# Editing a nanobody against Naegleria anti-silencing function protein 1

The target is anti-silencing function protein 1 from Naegleria: MVNKVKIANVQIKNNPSPFTENIVMDVAVDCIEQINADLELEVVYVGNSENPQGDQVLDSVCVGPVKVGTNKFTLTAPPPNIEKIAAADLLDCTVLLLKVSYKNQLFTQVGYFVSNYYADPQLQENPPAQPVVDKLMRNLNDTPRVTTFSIDWD

The starting nanobody, numbered sequentially along its chain: EVQLVESGGGLVQAGGSLRLSCAASGFTLREHDVYWYRQAPGKEREWVAAIYIFAPTRYADSVKGRFTISRDNSKNTVYLQMNSLKPEDTAVYYCNVPPNALNEDEPDYWGQGTQVTVSS

Structure prediction before any mutation:
């Protein structure tokens, strides 16, 4: 079945950015049919996909009332806590998820591959064992993947 | 060009097993969510299973515990292992890679289908 709300656009502001900067997301959703509850949004940082215990919920908000048509809002999430990311995982494959739910049912998830890197060539060629956070940059990829799940909207 | 090709269908007795394959060419399946659908004669196409990049696998209630979706990225292939087959599982099985909602240039890809027939 077709979901009553679908993601229309997500724009990451100031990307790439220093790792320590907030993650700012301009989100647009299209509401096709009247709904009677708020949307529930989470921004989740996945440091290692094989260790979900290490996932960090960076932001959790409710958005509403949602009107039929286009709804736009901005999410601002703090950066992940680097102490909770293993040094070996930090520069490997990491992920940022925007999860959108309705009545505790996940219906859309936008996933970004995240590259954490040093703009300084010496640090990039020989990354230190302990991260130099002040020199660390973050880039979310241009082409996120959108996953949609059918849920009960009533 | 981009192609999805299903294989592994056939005739099998109830209680038997089959493994379907969906091989992709022209793109890398590891970067995509992949779905299996089926369509029995005179019925609407129905979703069966999904394997996602960023989420756990999901199954239709009618196949939970009997079917397993998996992928082998080295072969650019997704599989549907079908165990404890029933006559009700008789259908043409299709694999599907849907467009990314935030990338309007991606088409909706479907394979040609593979016939599964389960006899009693």
């Amino acid at each position: 079945m077709v979901n009553k709300v679908k993601i229309a656009n997500v724009q990451i502001k100031n990307n790439p950015s220093p790792f320590t900067e907030n993650i700012v997301m301009d989100v647009a959703v299209d509401c096709i049919e009247q709904i009677n509850a708020d949307l529930e949004l989470e921004v989740v940082y996945v440091g290692n996909s094989e260790n979900p215990q290490g996932d960090q919920v960076l932001d959790s908000v409710c958005v509403g009332p949602v009107k039929v048509g286009t709804n736009k809002f901005t999410l601002t999430a703090p950066p992940p806590n680097i102490e909770k990311i293993a040094a070996a995982d930090l520069l490997d494959c990491t992920v940022l998820l925007l999860k959108v739910s309705y009545k505790n049912q996940l219906f859309t998830q936008v996933g970004y591959f995240v590259s954490n890197y040093y703009a300084d060539p010496q640090l990039q060629e020989n990354p230190p064992a302990q991260p130099v956070v002040d020199k660390l940059m973050r880039n979310l990829n241009d082409t996120p993947r959108v996953t949609t799940f059918s849920i009960d909207w009533d | 060009e981009v192609q999805l090709v299903e294989s592994g269908g056939g005739l099998v007795q109830a209680g038997g097993s089959l493994r379907l394959s969906c091989a992709a060419s022209g793109f890398t399946l590891r970067e995509h969510d992949v779905y299996w659908y089926r369509q029995a004669p005179g019925k609407e196409r129905e979703w069966v299973a999904a394997i996602y990049i960023f989420a756990p696998t999901r199954y239709a209630d009618s196949v939970k515990g009997r079917f397993t979706i998996s992928r082998d990225n080295s072969k650019n292939t997704v599989y549907l292992q079908m165990n404890s087959l029933k006559p009700e599982d008789t259908a043409v099985y299709y694999c599907n890679v849907p467009p990314n909602a935030l990338n309007e240039d991606e088409p909706d890809y479907w394979g040609q289908g593979t016939q599964v027939t389960v006899s009693s």

Every structure and binding effect here is computed rather than measured.

Step 1. Y52S+F54I+N100S. In the binder's CDR2, Y52 rests on target T147 and F149, while F54 lies against target V95, L97, G111, F113 and R145 and makes a backbone hydrogen bond to Q109. In CDR3, N100 touches target R145 and hydrogen-bonds to the backbone of P144 and V146. With these edits, engagement will likely be severely impaired. The variant cannot be placed reliably, perhaps because two large rings are lost together.

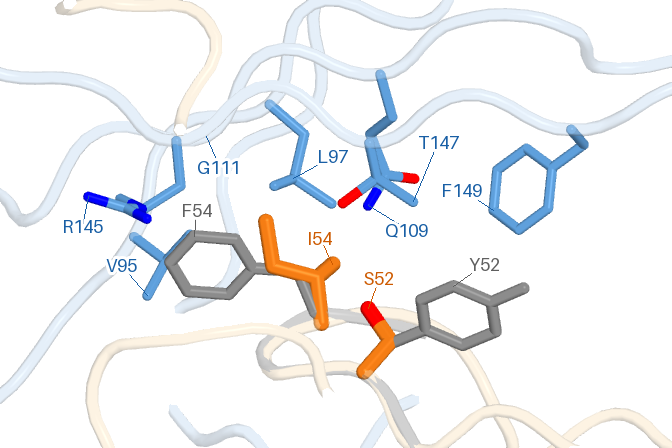
F54I and Y52S overlaid on the earlier pose near target V95, L97 and F149, with old side chains gray, new ones orange and target residues blue. Only one of the repeated predictions is pictured each time, with dashes for its possible hydrogen bonds; the discussion ignores those that don't recur across predictions.

Step 2. F54L+L102V+E106G. Besides F54, this changes binder L102, which touches target N9 and V146, and E106, which forms a salt bridge with target R145. The predicted effect is strongly unfavorable. No dependable pose emerges, and smaller hydrophobic side chains or the missing charge could be responsible.

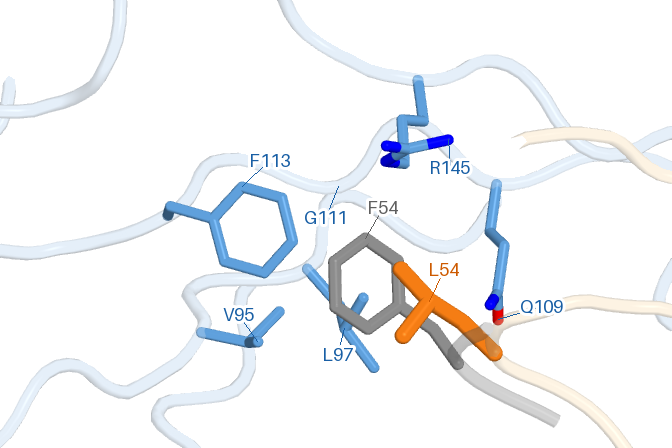
F54L beside target V95, L97 and F113.

Step 3. H32G+D33Y+N100D+L102I. Alongside the two CDR3 positions, this alters CDR1, where H32 hydrogen-bonds to target R145 and D33 to target T147. Affinity probably sinks far below the starting design's. The binding position becomes uncertain, possibly because several polar contacts are disturbed at once.

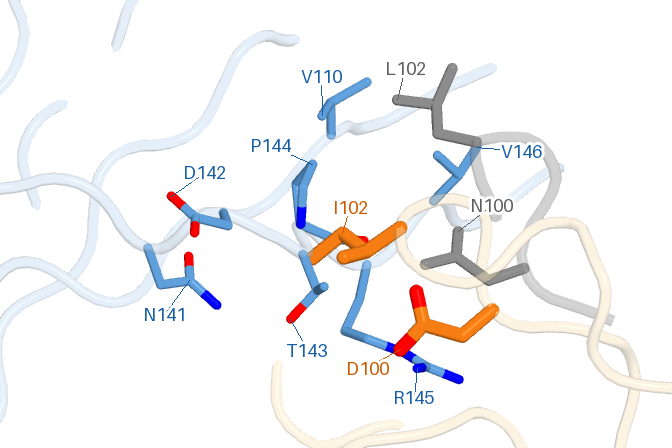
L102I and N100D overlaid on the earlier pose near target P144, R145 and V146.

Step 4. I53E+R58V+N100D+A101W. Binder I53 leans on target R145, R58 on F149 and A101 on V146, next to the hydrogen bonds of binder N100. According to the prediction, this variant is much worse at holding the target. It has no trustworthy pose. Tryptophan may crowd the interface, and aspartate lacks asparagine's amide for donating to backbone carbonyls.

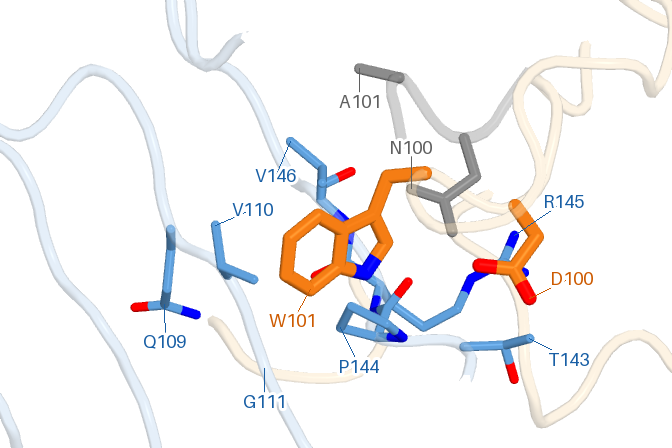
A101W and N100D overlaid on the earlier pose near target P144, R145 and V146.

Step 5. Y52L+F54V+R58W. Binder Y52 and R58 both touch target F149, and F54 covers the patch around target V95. The binder is likely far looser than the starting design. Its placement is unresolved, which hints that hydrophobicity without the right shape is not enough.

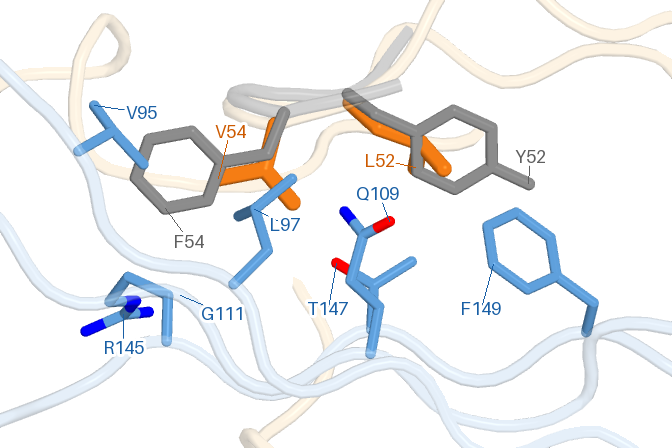
F54V and Y52L overlaid on the earlier pose near target V95, L97 and F149.

Step 6. F54T. This edits only the binder ring lying against target V95, L97, G111, F113 and R145. If the binder takes it on, engagement will likely be greatly impaired. This edit alone leaves no convincing pose. Small, polar threonine presumably cannot cover the largely nonpolar patch as phenylalanine does.

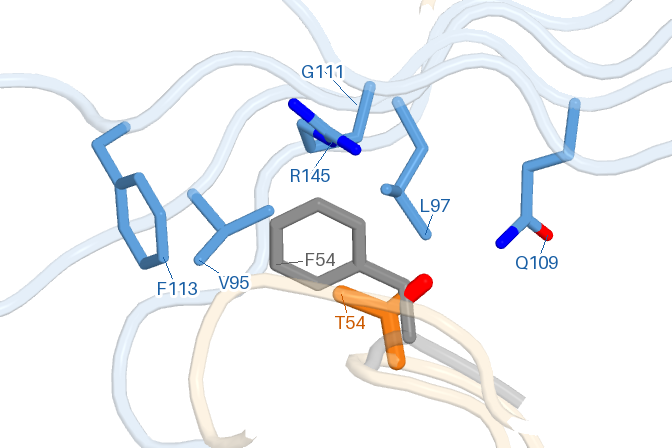
F54T overlaid on the earlier pose near target V95, L97 and F113.

Step 7. N100Q. This lengthens the binder amide that hydrogen-bonds to the backbone of target P144 and V146. The predicted effect is favorable, making this the best design so far. Q100 lies along target R145 and V146, bonding to the V146 backbone through both its side chain and its own backbone. Binder L102 gains target P144, although E31 loses its backbone bond to target R145 and A101 eases off V146. The longer reach may seat CDR3 better along the target strand.

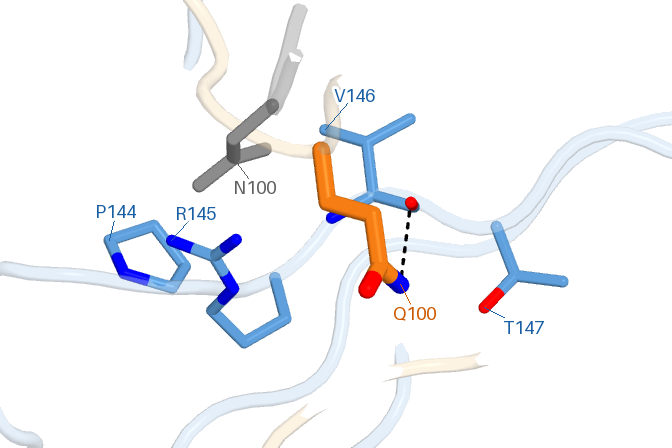
N100Q beside target P144, R145 and V146.

Step 8. E31Y+R58K+P99A+Q100N. Binder E31 now only grazes target R145, R58 touches F149, P99 has no lasting contact, and Q100 holds the V146 backbone. Affinity probably rises above the best design so far, and all four edits carry forward. Y31 reaches target F113 and restores the backbone bond to R145. K58 keeps F149, A99 stays out of contact, and N100 touches V146 and bonds to the P144 backbone. Binder D33 also settles against target T147, and L102 against N9. The new aromatic contact is a plausible contributor, but it is not isolated.

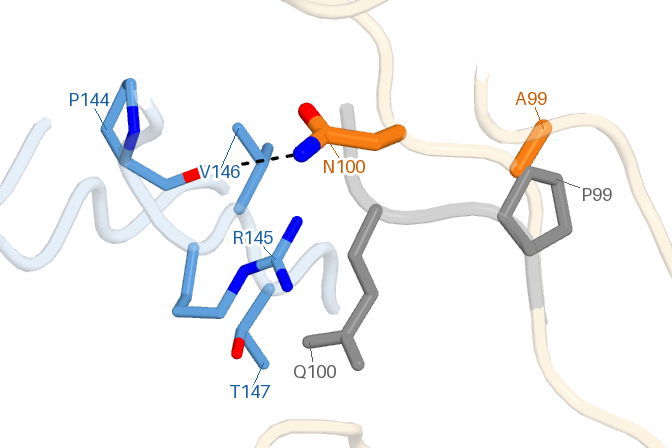
Q100N and P99A near target P144, R145 and V146.

Step 9. Y31F+N100G+A101Y+N103G. Binder Y31 and N100 hold the contacts just described, while A101 skims target I7, A8 and V146, and N103 skims T143. The prediction makes this binder much worse at holding the target. F31 keeps target F113 but loses the R145 bond, and G100 trades the P144 bond for a backbone bond with V146. Y101 meets target T143, and G103 brushes A8. Two glycines may make CDR3 too flexible.

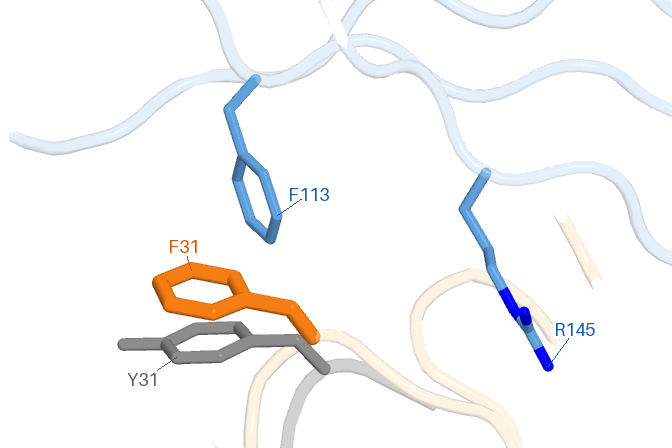
Y31F beside target F113 and R145.

Step 10. H32Y+I53V+L102I. Binder H32 grazes target R145, I53 rests on it, and L102 contacts target I7, N9, V10, V110, P144 and V146. The binder is likely looser than the best design so far. Y32 lies against target R145, V53 adds F113, and I102 gains A8 while giving up V10 and V110. These contacts do not clearly explain the decline.

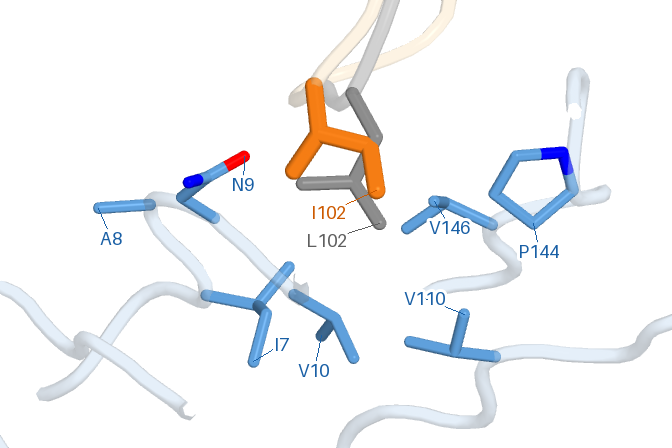
L102I among target I7, A8, N9, V10 and V146.

Step 11. I53V+A101P+L102I. Binder I53 and L102 start with the same contacts as in step 10, and A101 skims target I7, A8 and V146. With these edits, engagement will likely be enhanced, and this becomes the best design so far. V53 and I102 repeat their step 10 contacts, and P101 sits on target V146. Binder H32 and D33 both close against target R145, while D33 keeps only its hydrogen bond to T147. The contrast with step 10 points to adding proline, keeping histidine, or both. Proline may stiffen CDR3 in a useful shape.

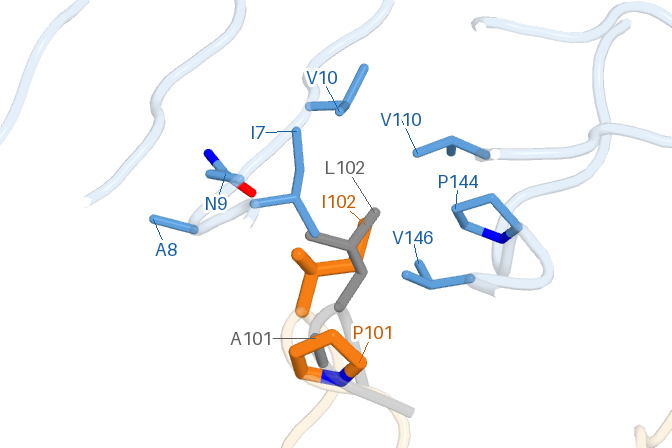
L102I and A101P near target I7, N9, P144 and V146.

Step 12. I102N. Binder I102 nestles among target I7, A8, N9, P144 and V146. The predicted effect is strongly unfavorable. No reliable pose remains, probably because a polar amide sheds water here without finding partners to compensate.

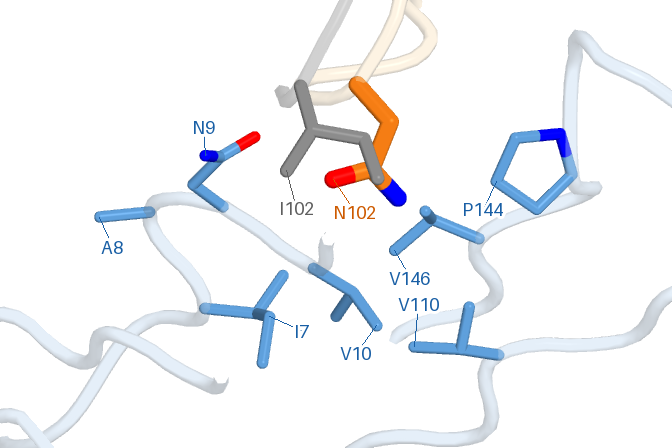
I102N overlaid on the earlier pose near target I7, N9 and V146.

Step 13. H32W+D33T+P101F. Binder H32 and D33 touch target R145, D33 also bonds to T147, and P101 rests on V146. Affinity probably falls far below the best design so far. The pose is uncertain, perhaps because of two bulky rings or the loss of an acid beside the target's arginine.

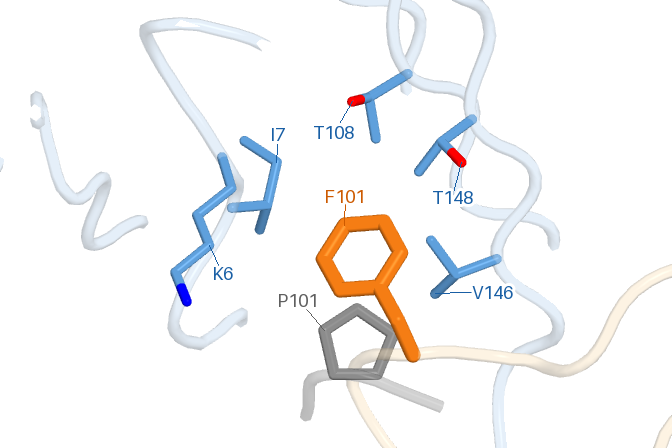
P101F near target I7, V146 and T148.

Step 14. Y31E+H32Y+K58N+I102L. Binder Y31 touches target F113 and bonds to R145, H32 touches R145, K58 touches F149, and I102 sits between I7 and V146. According to the prediction, the binder is about as good at holding the target, so the best design so far stays. E31 keeps the backbone bond but loses target F113, Y32 keeps R145, and N58 lets go of F149. L102 exchanges target I7 and A8 for V10 and V110. These positions seem tolerant, though gains and losses could cancel.

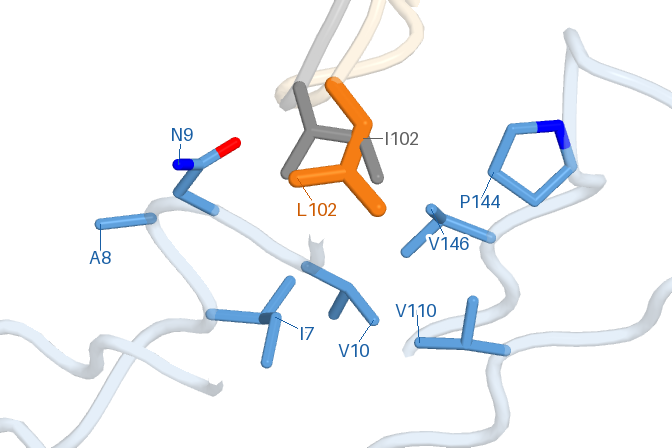
I102L among target I7, N9, V10 and V110.

Step 15. V53R. Binder V53 fits against target F113 and R145. The binder is likely much looser than the best design so far. It cannot be positioned with confidence, plausibly because a long, positive side chain crowds and repels target R145.

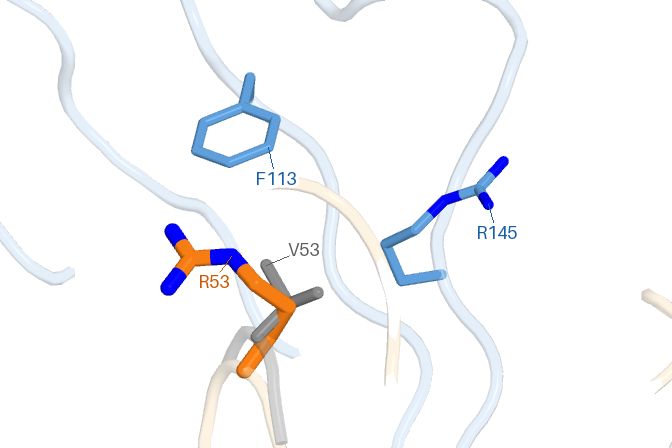
V53R beside target F113 and R145.

Step 16. D33V+Y35G+F54Y+N103S. Binder D33 holds target R145 and T147, and F54 covers the V95 patch, while Y35 and N103 only brush target T148 and T143, respectively. With these edits, engagement will likely be badly impaired. No credible pose appears. A hydroxyl may suit the nonpolar patch poorly, but losing the aspartate or the Y35 ring could matter as much.

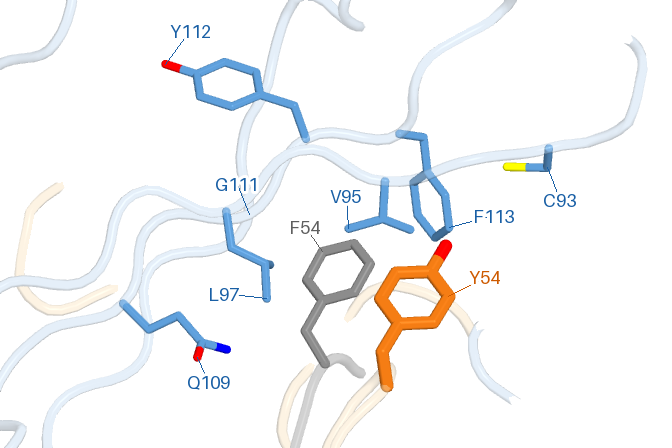
F54Y overlaid on the earlier pose near target V95, L97 and F113.

Step 17. Y31E+P101S+I102L. Binder Y31 contacts target F113 and R145, P101 contacts V146, and I102 lies beside I7, A8 and N9. The predicted effect is unfavorable. E31 loses target F113, S101 only skims I7 and V146, and L102 swaps A8 for V110. Binder H32 and D33 also ease away from target R145. Step 14 tolerated Y31E+I102L in different company, so losing proline is the leading suspect.

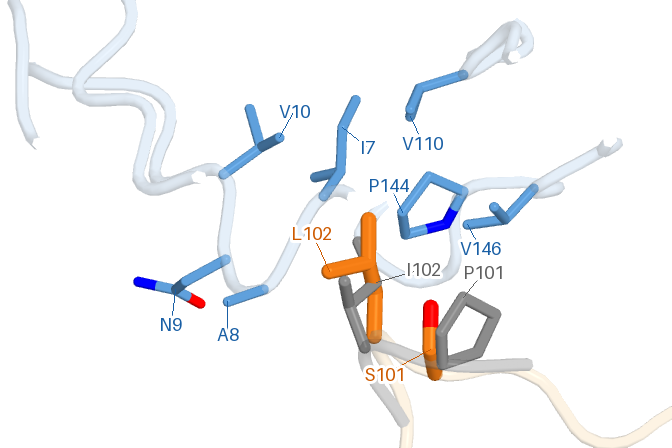
I102L and P101S near target I7, N9 and V146.

The best design overall comes from step 11 and carries E31Y+I53V+R58K+P99A+A101P+L102I relative to the start. It is predicted to be a far better binder, with a confidently modelled interface.

Its sequence: EVQLVESGGGLVQAGGSLRLSCAASGFTLRYHDVYWYRQAPGKEREWVAAIYVFAPTKYADSVKGRFTISRDNSKNTVYLQMNSLKPEDTAVYYCNVPANPINEDEPDYWGQGTQVTVSS

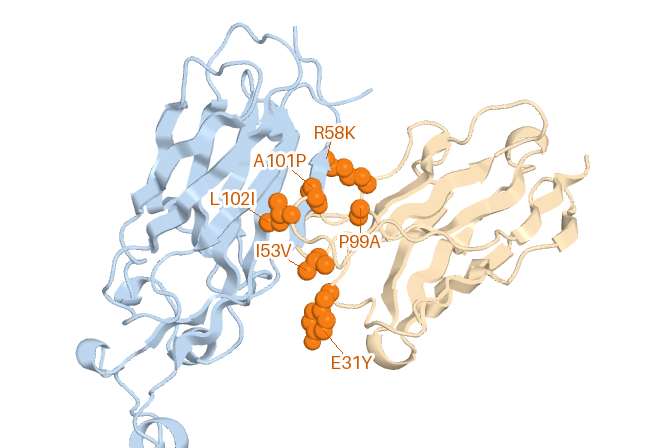
The final complex, with the target pale blue, the binder pale orange and side chains that differ from the start as orange spheres.

The predictions favor two hydrophobic anchors on the binder: phenylalanine at 54 against target V95, L97, G111 and F113, and isoleucine or leucine at 102 against target N9, P144 and V146. Between them, target R145 is surrounded by binder Y31, H32, D33, a compact hydrophobic residue at 53 and the salt bridge from E106. Binder Y52 covers target T147 and F149, though it is never tested alone. In CDR3, the predictions favor an amide at 100 to bond with the target backbone, and probably proline at 101. Binder positions 31 and 58 appear more flexible in what they accept.

The clearest things to avoid are small polar side chains at either anchor and arginine at 53. Every variant that replaces F54 or D33, or puts a large ring at 101, is also predicted to be much weaker, although most of that evidence comes from combined edits.